# Shaping a minibinder for a bacterial DUF47 protein

The target, a DUF47 domain-containing protein from bacteria: MIFGKRKETNYFEILYKMAECSHRAAIQLEELMHNFTDVARKADEIHNTEHEADSLLHDLVHTLNTAFITPIDREDLIEIGNGIDSITDSIEDVANLFDMLSIERVESPALAMSKLAVSITKALADAVKEFEQFRFSKKLNKLIIEVNQMEEKGDVLHRSTMKALFNSKDKSDLDILKWKDVYDYMERIYDMCEDVADALEGIAVKNR

The starting binder: SKLARELRILERKSPRVLRKMARFVNSSTTSTPESKPRKRRRIRRLLGRIAKIIAFAAAKLAAERR

This is the structural model for those sequences.
């Protein structure tokens, strides 16, 4: 108890808490789409999750600025942290598009994309948690592969969805423009998850 | 008229959400000089998308009213 100093900065734990924020934000986005009521309030809830992630990034950077020794390069820890924060930002951007564009109903591809966002952010959070053991972990490599496979699935889903959107005969030009932006922003979530997973892999290789 | 309603809603809602995002970027919770430029570019990009959608709706409405 008086030994709270055993909670000395574990940079990997901060990164994992940030990745948990991105996963929670993805769950909140899927819930917003699944139960499409109170969109402005639900977007505010996602904003609060994004604010928590920003606070963790702040803690990471401030702790690193005063640290004498770090387990890996400070720039690498900050790169991972910024990458994870960007994922949470992108999830909030999608929620804000639903609010700002006054979307009246959720198209089924968007719901499918939100479910994939939940899956990929979970896999990434597990990879970030496993990253503390990067020197020895074969589990980390498996999790990185899972993230990359989900991003590829997301790219396929996005391409087929965009083709269907522009071939739609029952949507106005304004609706096509709105949904194009939504689907493009959702695809960015997967790309950013892949970018973080690639950074984890590169940093692990660099430090073995 | 449906389009006119949509345009009025877009013009009303967009500034409220964007003001919230701008206040967030300007808050002291942003931790690094590097993250502030990233978040500013993010907001600028989103503003650009909304402005394009609003401009498209306005042009379409004007064409319908001629």

The site is mostly helical, with an acidic patch around target Asp85, Asp89, Glu92 and Asp93 and a hydrophobic patch around Leu97, Met100, Leu101, Leu174 and Leu177. The 66-residue binder meets it with two helices joined by a loop.

Every structure and binding outcome here is a computer prediction, not a measurement. Each round makes replacements in the current lead, the best binder so far, and is compared with it.

## The acidic patch and its flanks

Round 1: is binding predicted to be lost with Lys20Asn/Arg38Lys/Arg42Ser? In the first helix, Lys20 forms a salt bridge with target Asp44. In the second, Arg38 pairs with target Asp85 and Asp89 and hydrogen-bonds to Asn82 and Ser86, while Arg42 pairs with Asp89, Glu92 and Asp93.

Result: Yes, predicted binding declines sharply, and the variant has no reliable pose. Removing positive charge opposite so many acids is a plausible cause.

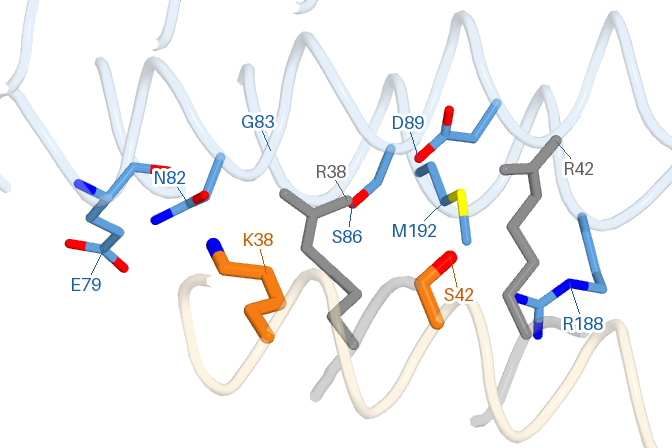
Arg38Lys and Arg42Ser overlaid on the lead's pose near target Asn82, Ser86 and Asp89, with old side chains gray, new ones orange and target residues blue. Each close-up shows one of several predicted models, with close polar atoms joined by dashes; the discussion ignores those that don't recur across predictions.

Round 2: should you prioritize Glu6Met/Phe24Leu/Arg42Phe? Besides Arg42, this changes Glu6, which pairs with target Lys178 but lies near the like-charged Asp175, and Phe24, which rests on target His47, Glu50 and Asp54.

Result: No, deprioritize it; predicted binding falls steeply. The complex is too uncertain to read, though phenylalanine could not reproduce Arg42's salt bridges.

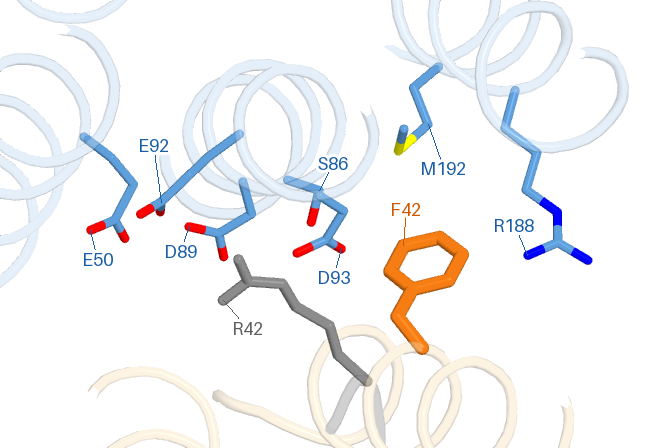
Arg42Phe beside target Asp89, Glu92 and Asp93.

Round 3: what would you expect Arg5Leu/Glu6Leu/Phe56Leu to do to binding? Arg5 and Glu6 pair with target Glu104 and Lys178. Phe56, late in the second helix, lies against target Asp173, Leu174 and Leu177.

Result: Probably weaken it greatly. No convincing pose emerges. Lost charge pairs, a smaller side chain at 56, or both could be responsible.

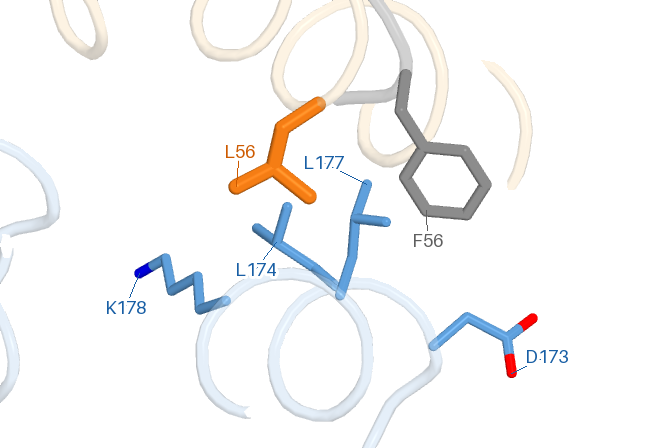
Phe56Leu overlaid on the lead's pose near target Asp173, Leu174 and Leu177.

## Along the two helices

Round 4: what happens to predicted affinity with Ser14Ile/Arg16Tyr/Phe56Lys? Ser14 only grazes target Met100, Arg16 pairs with target Asp99, and Phe56 covers the target's Leu174 and Leu177.

Result: Predicted affinity falls a long way, leaving no trustworthy pose. Lysine likely suits those leucines poorly, and tyrosine gives up a salt bridge, but the effects cannot be separated.

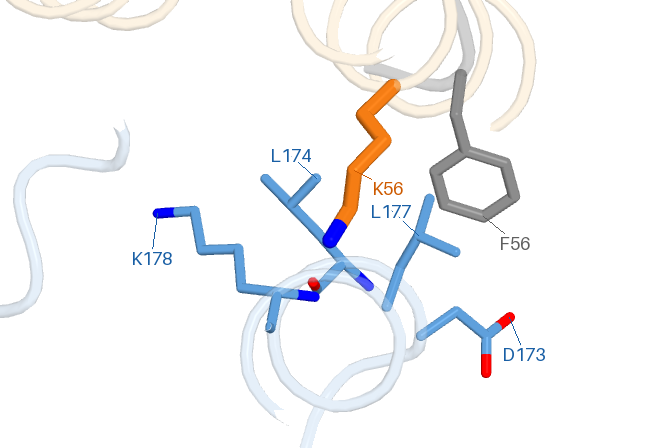
Phe56Lys overlaid on the lead's pose near target Asp173, Leu174 and Leu177.

Round 5: does Glu6Tyr/Met21Ile/Arg42His cost binding in the prediction? Met21 packs against target Asn96, while Glu6 and Arg42 hold their salt bridges to Lys178 and the acidic patch.

Result: Yes, predicted binding drops heavily, and the binder cannot be placed with confidence. Histidine, shorter and usually neutral, is probably a poor substitute for arginine here.

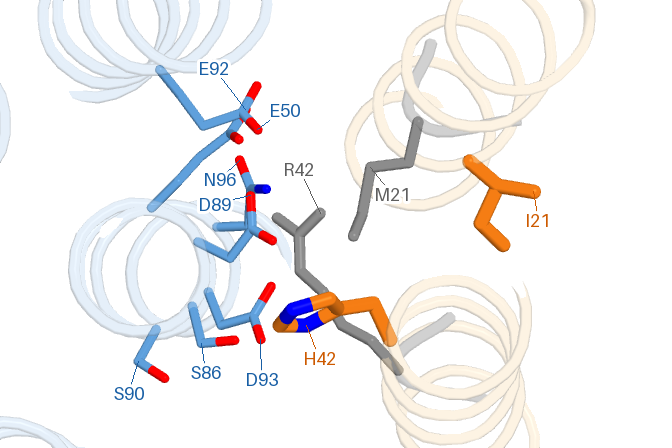
Arg42His and Met21Ile overlaid on the lead's pose near target Asp89, Asp93 and Asn96.

Round 6: is Lys60Gln worth prioritizing? Lys60, near the end of the second helix, forms a salt bridge with target Asp173.

Result: Yes; predicted binding rises greatly, and this becomes the current lead. Gln60 only brushes Asp173, while binder Ser14 now packs against target Met100. The salt bridge is evidently dispensable, but the contacts do not explain so large a gain.

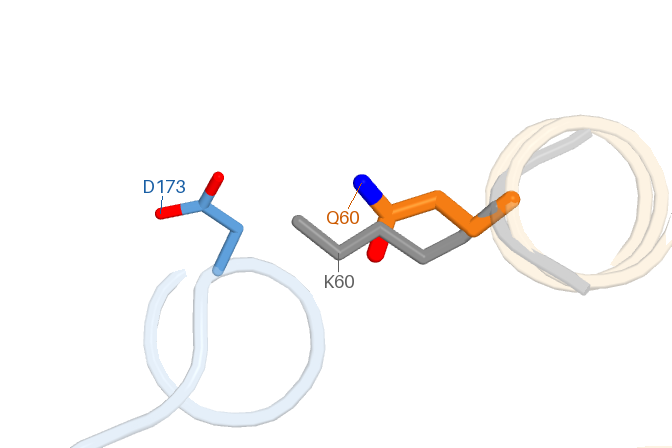
Lys60Gln beside target Asp173.

Round 7: what should Leu10Ile/Phe24Tyr/Arg45Glu/Arg49His do to binding? Leu10 touches target Leu101, and Phe24 rests on target His47, Glu50, His51 and Asp54. Arg45 sits near the like-charged target Arg188, and Arg49 pairs with target Asp181 but lies close to Lys180.

Result: Probably strengthen it greatly, so all four replacements are carried forward. Ile10 keeps the Leu101 contact, and Tyr24 hydrogen-bonds to His51 and Asp54. Glu45 forms a salt bridge with Arg188, while His49 hydrogen-bonds to Asp181 and packs against target Tyr185. Relieving charge repulsion and adding a hydroxyl may both help, though no replacement is isolated.

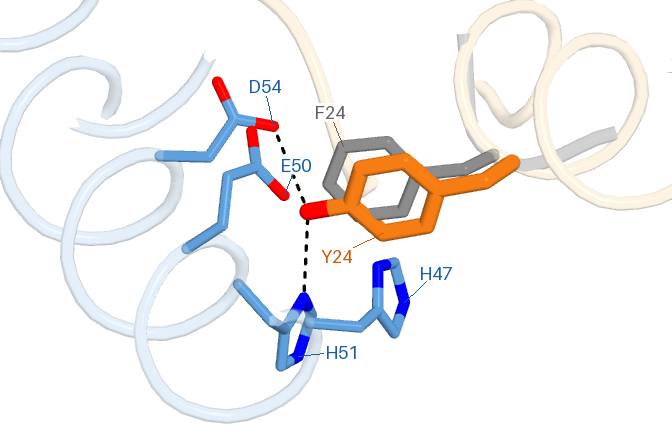
Phe24Tyr among target His47, Glu50, His51 and Asp54.

## The loop and its neighboring helices

Round 8: how does predicted affinity respond to Pro15Ala/Thr29Pro/Thr30Ala? Pro15 in the first helix and Thr29 in the loop make no lasting target contact, and Thr30 just reaches target His51 and Asp54.

Result: Predicted affinity rises, giving a new lead. Ala30 packs against target Asp54 and Ser55, Pro29 skims His58, and Ala15 stays clear of the target. Alanine may steady the helix and proline stiffen the loop, although some packing elsewhere is lost.

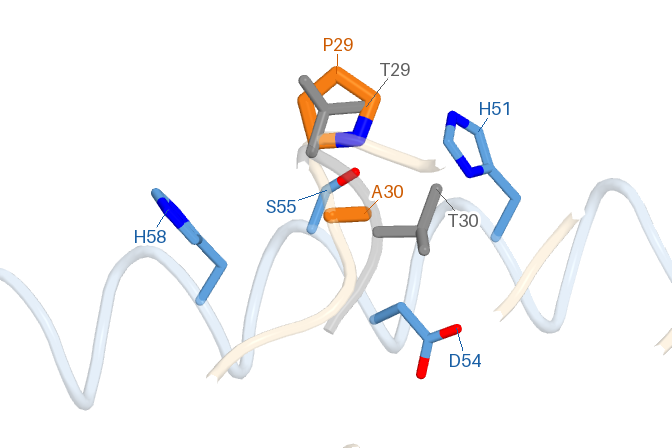
Thr30Ala and Thr29Pro near target His51, Asp54, Ser55 and His58.

Round 9: is predicted binding lost with Ile10Leu/Ser14Ala/Val17Leu? These first-helix residues face the hydrophobic patch: Ile10 touches target Leu101, Ser14 touches Met100, and Val17 touches Asn96 and Met100.

Result: Yes, it declines sharply, with no dependable pose. Earlier leads tolerated Leu10, so suspicion falls more on positions 14 and 17, where the fit may be tight.

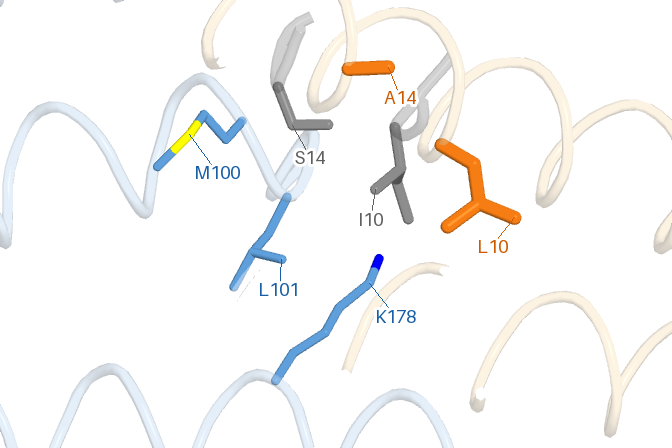
Ile10Leu and Ser14Ala overlaid on the lead's pose near target Met100 and Leu101.

Round 10: should Glu6Phe/Glu34Ile/Lys39Phe/Arg42Tyr be a priority? Glu34 lightly touches target Ile78 and Asn82, and Lys39 pairs with target Glu50, Asp54, Asp85 and Asp89. Glu6 and Arg42 still pair with Lys178 and the acidic patch.

Result: No; predicted binding falls drastically, and the pose is unresolved. Aromatic rings at 39 and 42 would likely leave the target's clustered acids without charge partners.

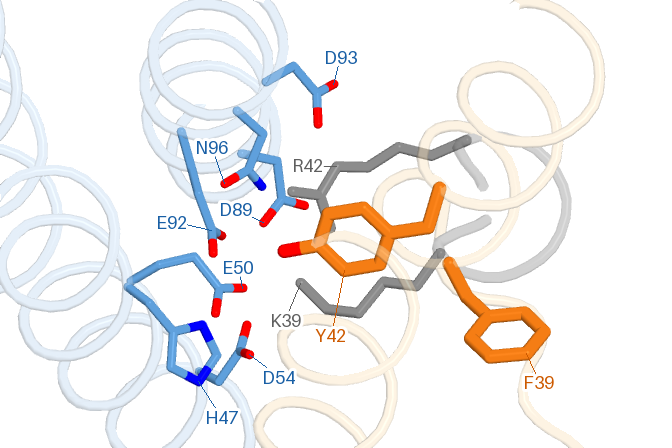
Arg42Tyr and Lys39Phe overlaid on the lead's pose near target Glu50, Asp54, Asp89 and Asp93.

Round 11: what would you expect from Leu3Glu/Lys20Val/Arg38Trp? Leu3 grazes target Leu174, Lys20 pairs with target Asp44, and Arg38 binds the target's Asn82, Asp85, Ser86 and Asp89.

Result: Probably much weaker binding, with no credible pose. As in round 1, positions 20 and 38 change together, so either may matter.

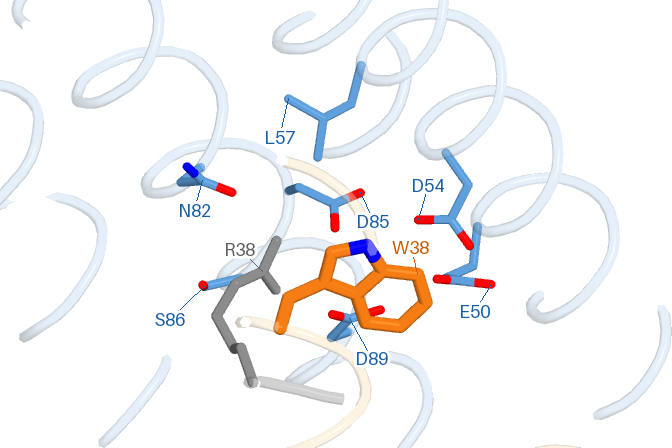
Arg38Trp overlaid on the lead's pose near target Asn82, Asp85, Ser86 and Asp89.

## Around Asp93 and Met100

Round 12: what happens to predicted affinity with Tyr24Asn/Leu46Arg/Phe56Ile? Tyr24 lies against target His47, His51 and Asp54, Leu46 against Leu97, Met100 and Tyr185, and Phe56 against Asp173, Leu174 and Leu177.

Result: Predicted affinity falls steeply. Asn24 keeps only His47, and Ile56 only Leu177. Arg46 leaves Leu97 and Met100 to pair with target Asp93, while Arg42 loses its bridge to Glu92. The new charge pair apparently cannot make up for these losses.

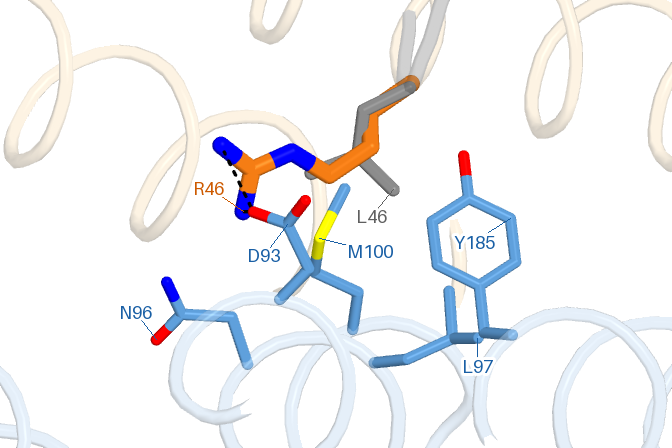
Leu46Arg near target Asp93, Leu97, Met100 and Tyr185.

Round 13: is binding predicted to be lost with Arg42Thr alone? Arg42 pairs with target Asp89, Glu92 and Asp93 and hydrogen-bonds to the backbone of Asp89.

Result: Yes, predicted binding declines. Thr42 scarcely reaches Asp93, and binder Lys13 and Tyr24 also lose contacts, though Thr32 picks up target Asp54. This suggests that arginine's reach and charge matter, consistent with every other replacement at 42.

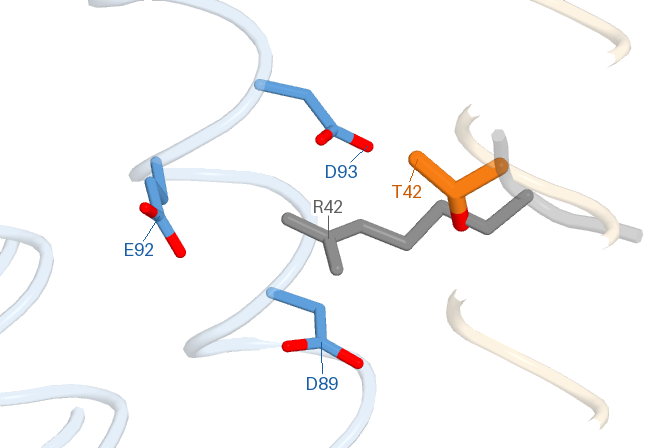
Arg42Thr beside target Asp89, Glu92 and Asp93.

Round 14: should you prioritize Lys13Arg/Ser31Val/Glu34Val? Lys13 pairs with target Asp99 and packs against Met100. Ser31 in the loop has no steady partner, and Glu34 skims target Ile78 and Asn82.

Result: Yes; predicted binding rises, and this becomes the current lead. Arg13 keeps Met100 but not the salt bridge, Val31 brushes target Asp54 and His58, and Val34 packs against target Val61. Binder Thr32 gains target Leu57, while Tyr24 loses its hydrogen bond to His51. More nonpolar packing around the loop may explain the gain.

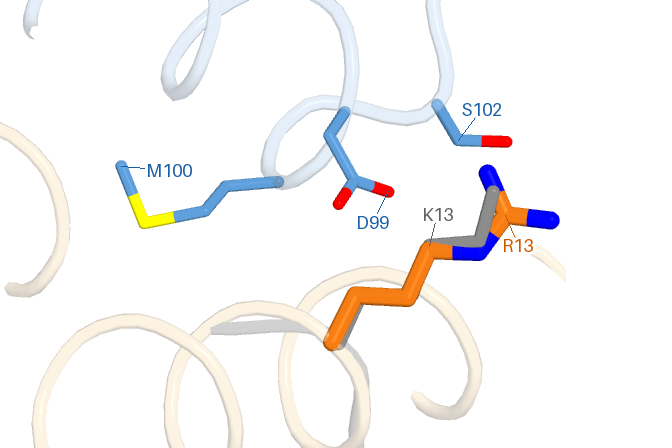
Lys13Arg near target Asp99, Met100 and Ser102.

Round 15: what would you expect Arg16Tyr/Arg38Asn/Ile50Trp to do to binding? Arg16 pairs with target Asp99, Arg38 pairs with Asp85 and Asp89, and Ile50 packs against target Met100 and Leu101.

Result: Probably weaken it. Tyr16 has no steady contact, Asn38 keeps only a hydrogen bond to target Ser86, and Trp50 just grazes Met100. Binder Arg13 takes over Asp99, but that apparently does not offset the lost charge pairs and packing.

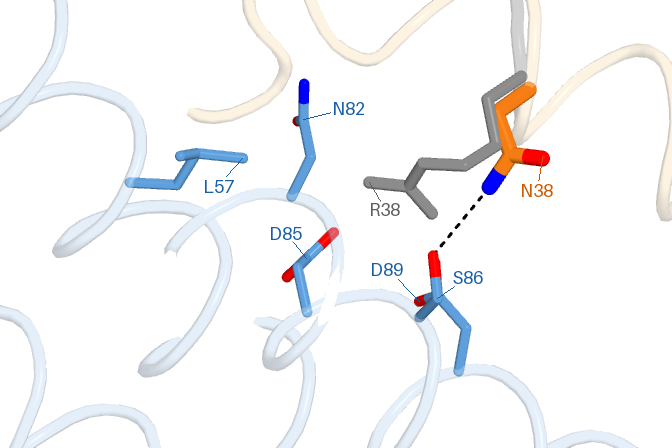
Arg38Asn near target Asn82, Asp85, Ser86 and Asp89.

## What this target wants from a binder

The best design is the round 14 lead, which accumulates the replacements of rounds 6, 7, 8 and 14. It has a confidently modelled interface and is predicted to bind far better than the start.

Its sequence: SKLARELRIIERRSARVLRKMARYVNSSPAVTPVSKPRKRRRIRELLGHIAKIIAFAAAQLAAERR

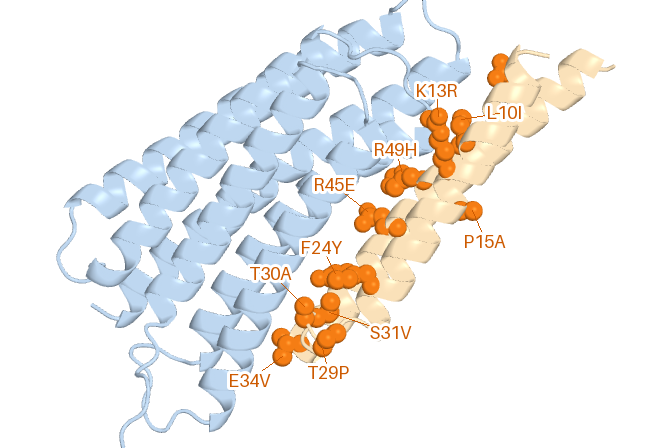
The final complex, with the target pale blue, the binder pale orange and side chains that differ from the start as orange spheres.

The predictions favor long, positive side chains facing the target's acids: binder Arg38, Lys39 and Arg42 at the center, with Arg16 and Lys20 alongside. Only Arg42 is tested alone. Charge should be matched locally, since the design does well with Glu45 opposite target Arg188, His49 by Asp181 and neutral Gln60 by Asp173.

Over the hydrophobic patch, the predictions favor binder Ile10, Val17, Leu46, Ile50, Ile53 and aromatic Phe56, with small Ser14 against target Met100. Near the loop, they favor Tyr24, which both packs and hydrogen-bonds, and compact nonpolar residues such as Ala30 and Val34.

They argue against neutralizing the central positive cluster, putting charge into the hydrophobic patch or shrinking the rings at 24 and 56, though most of that evidence comes from combined replacements.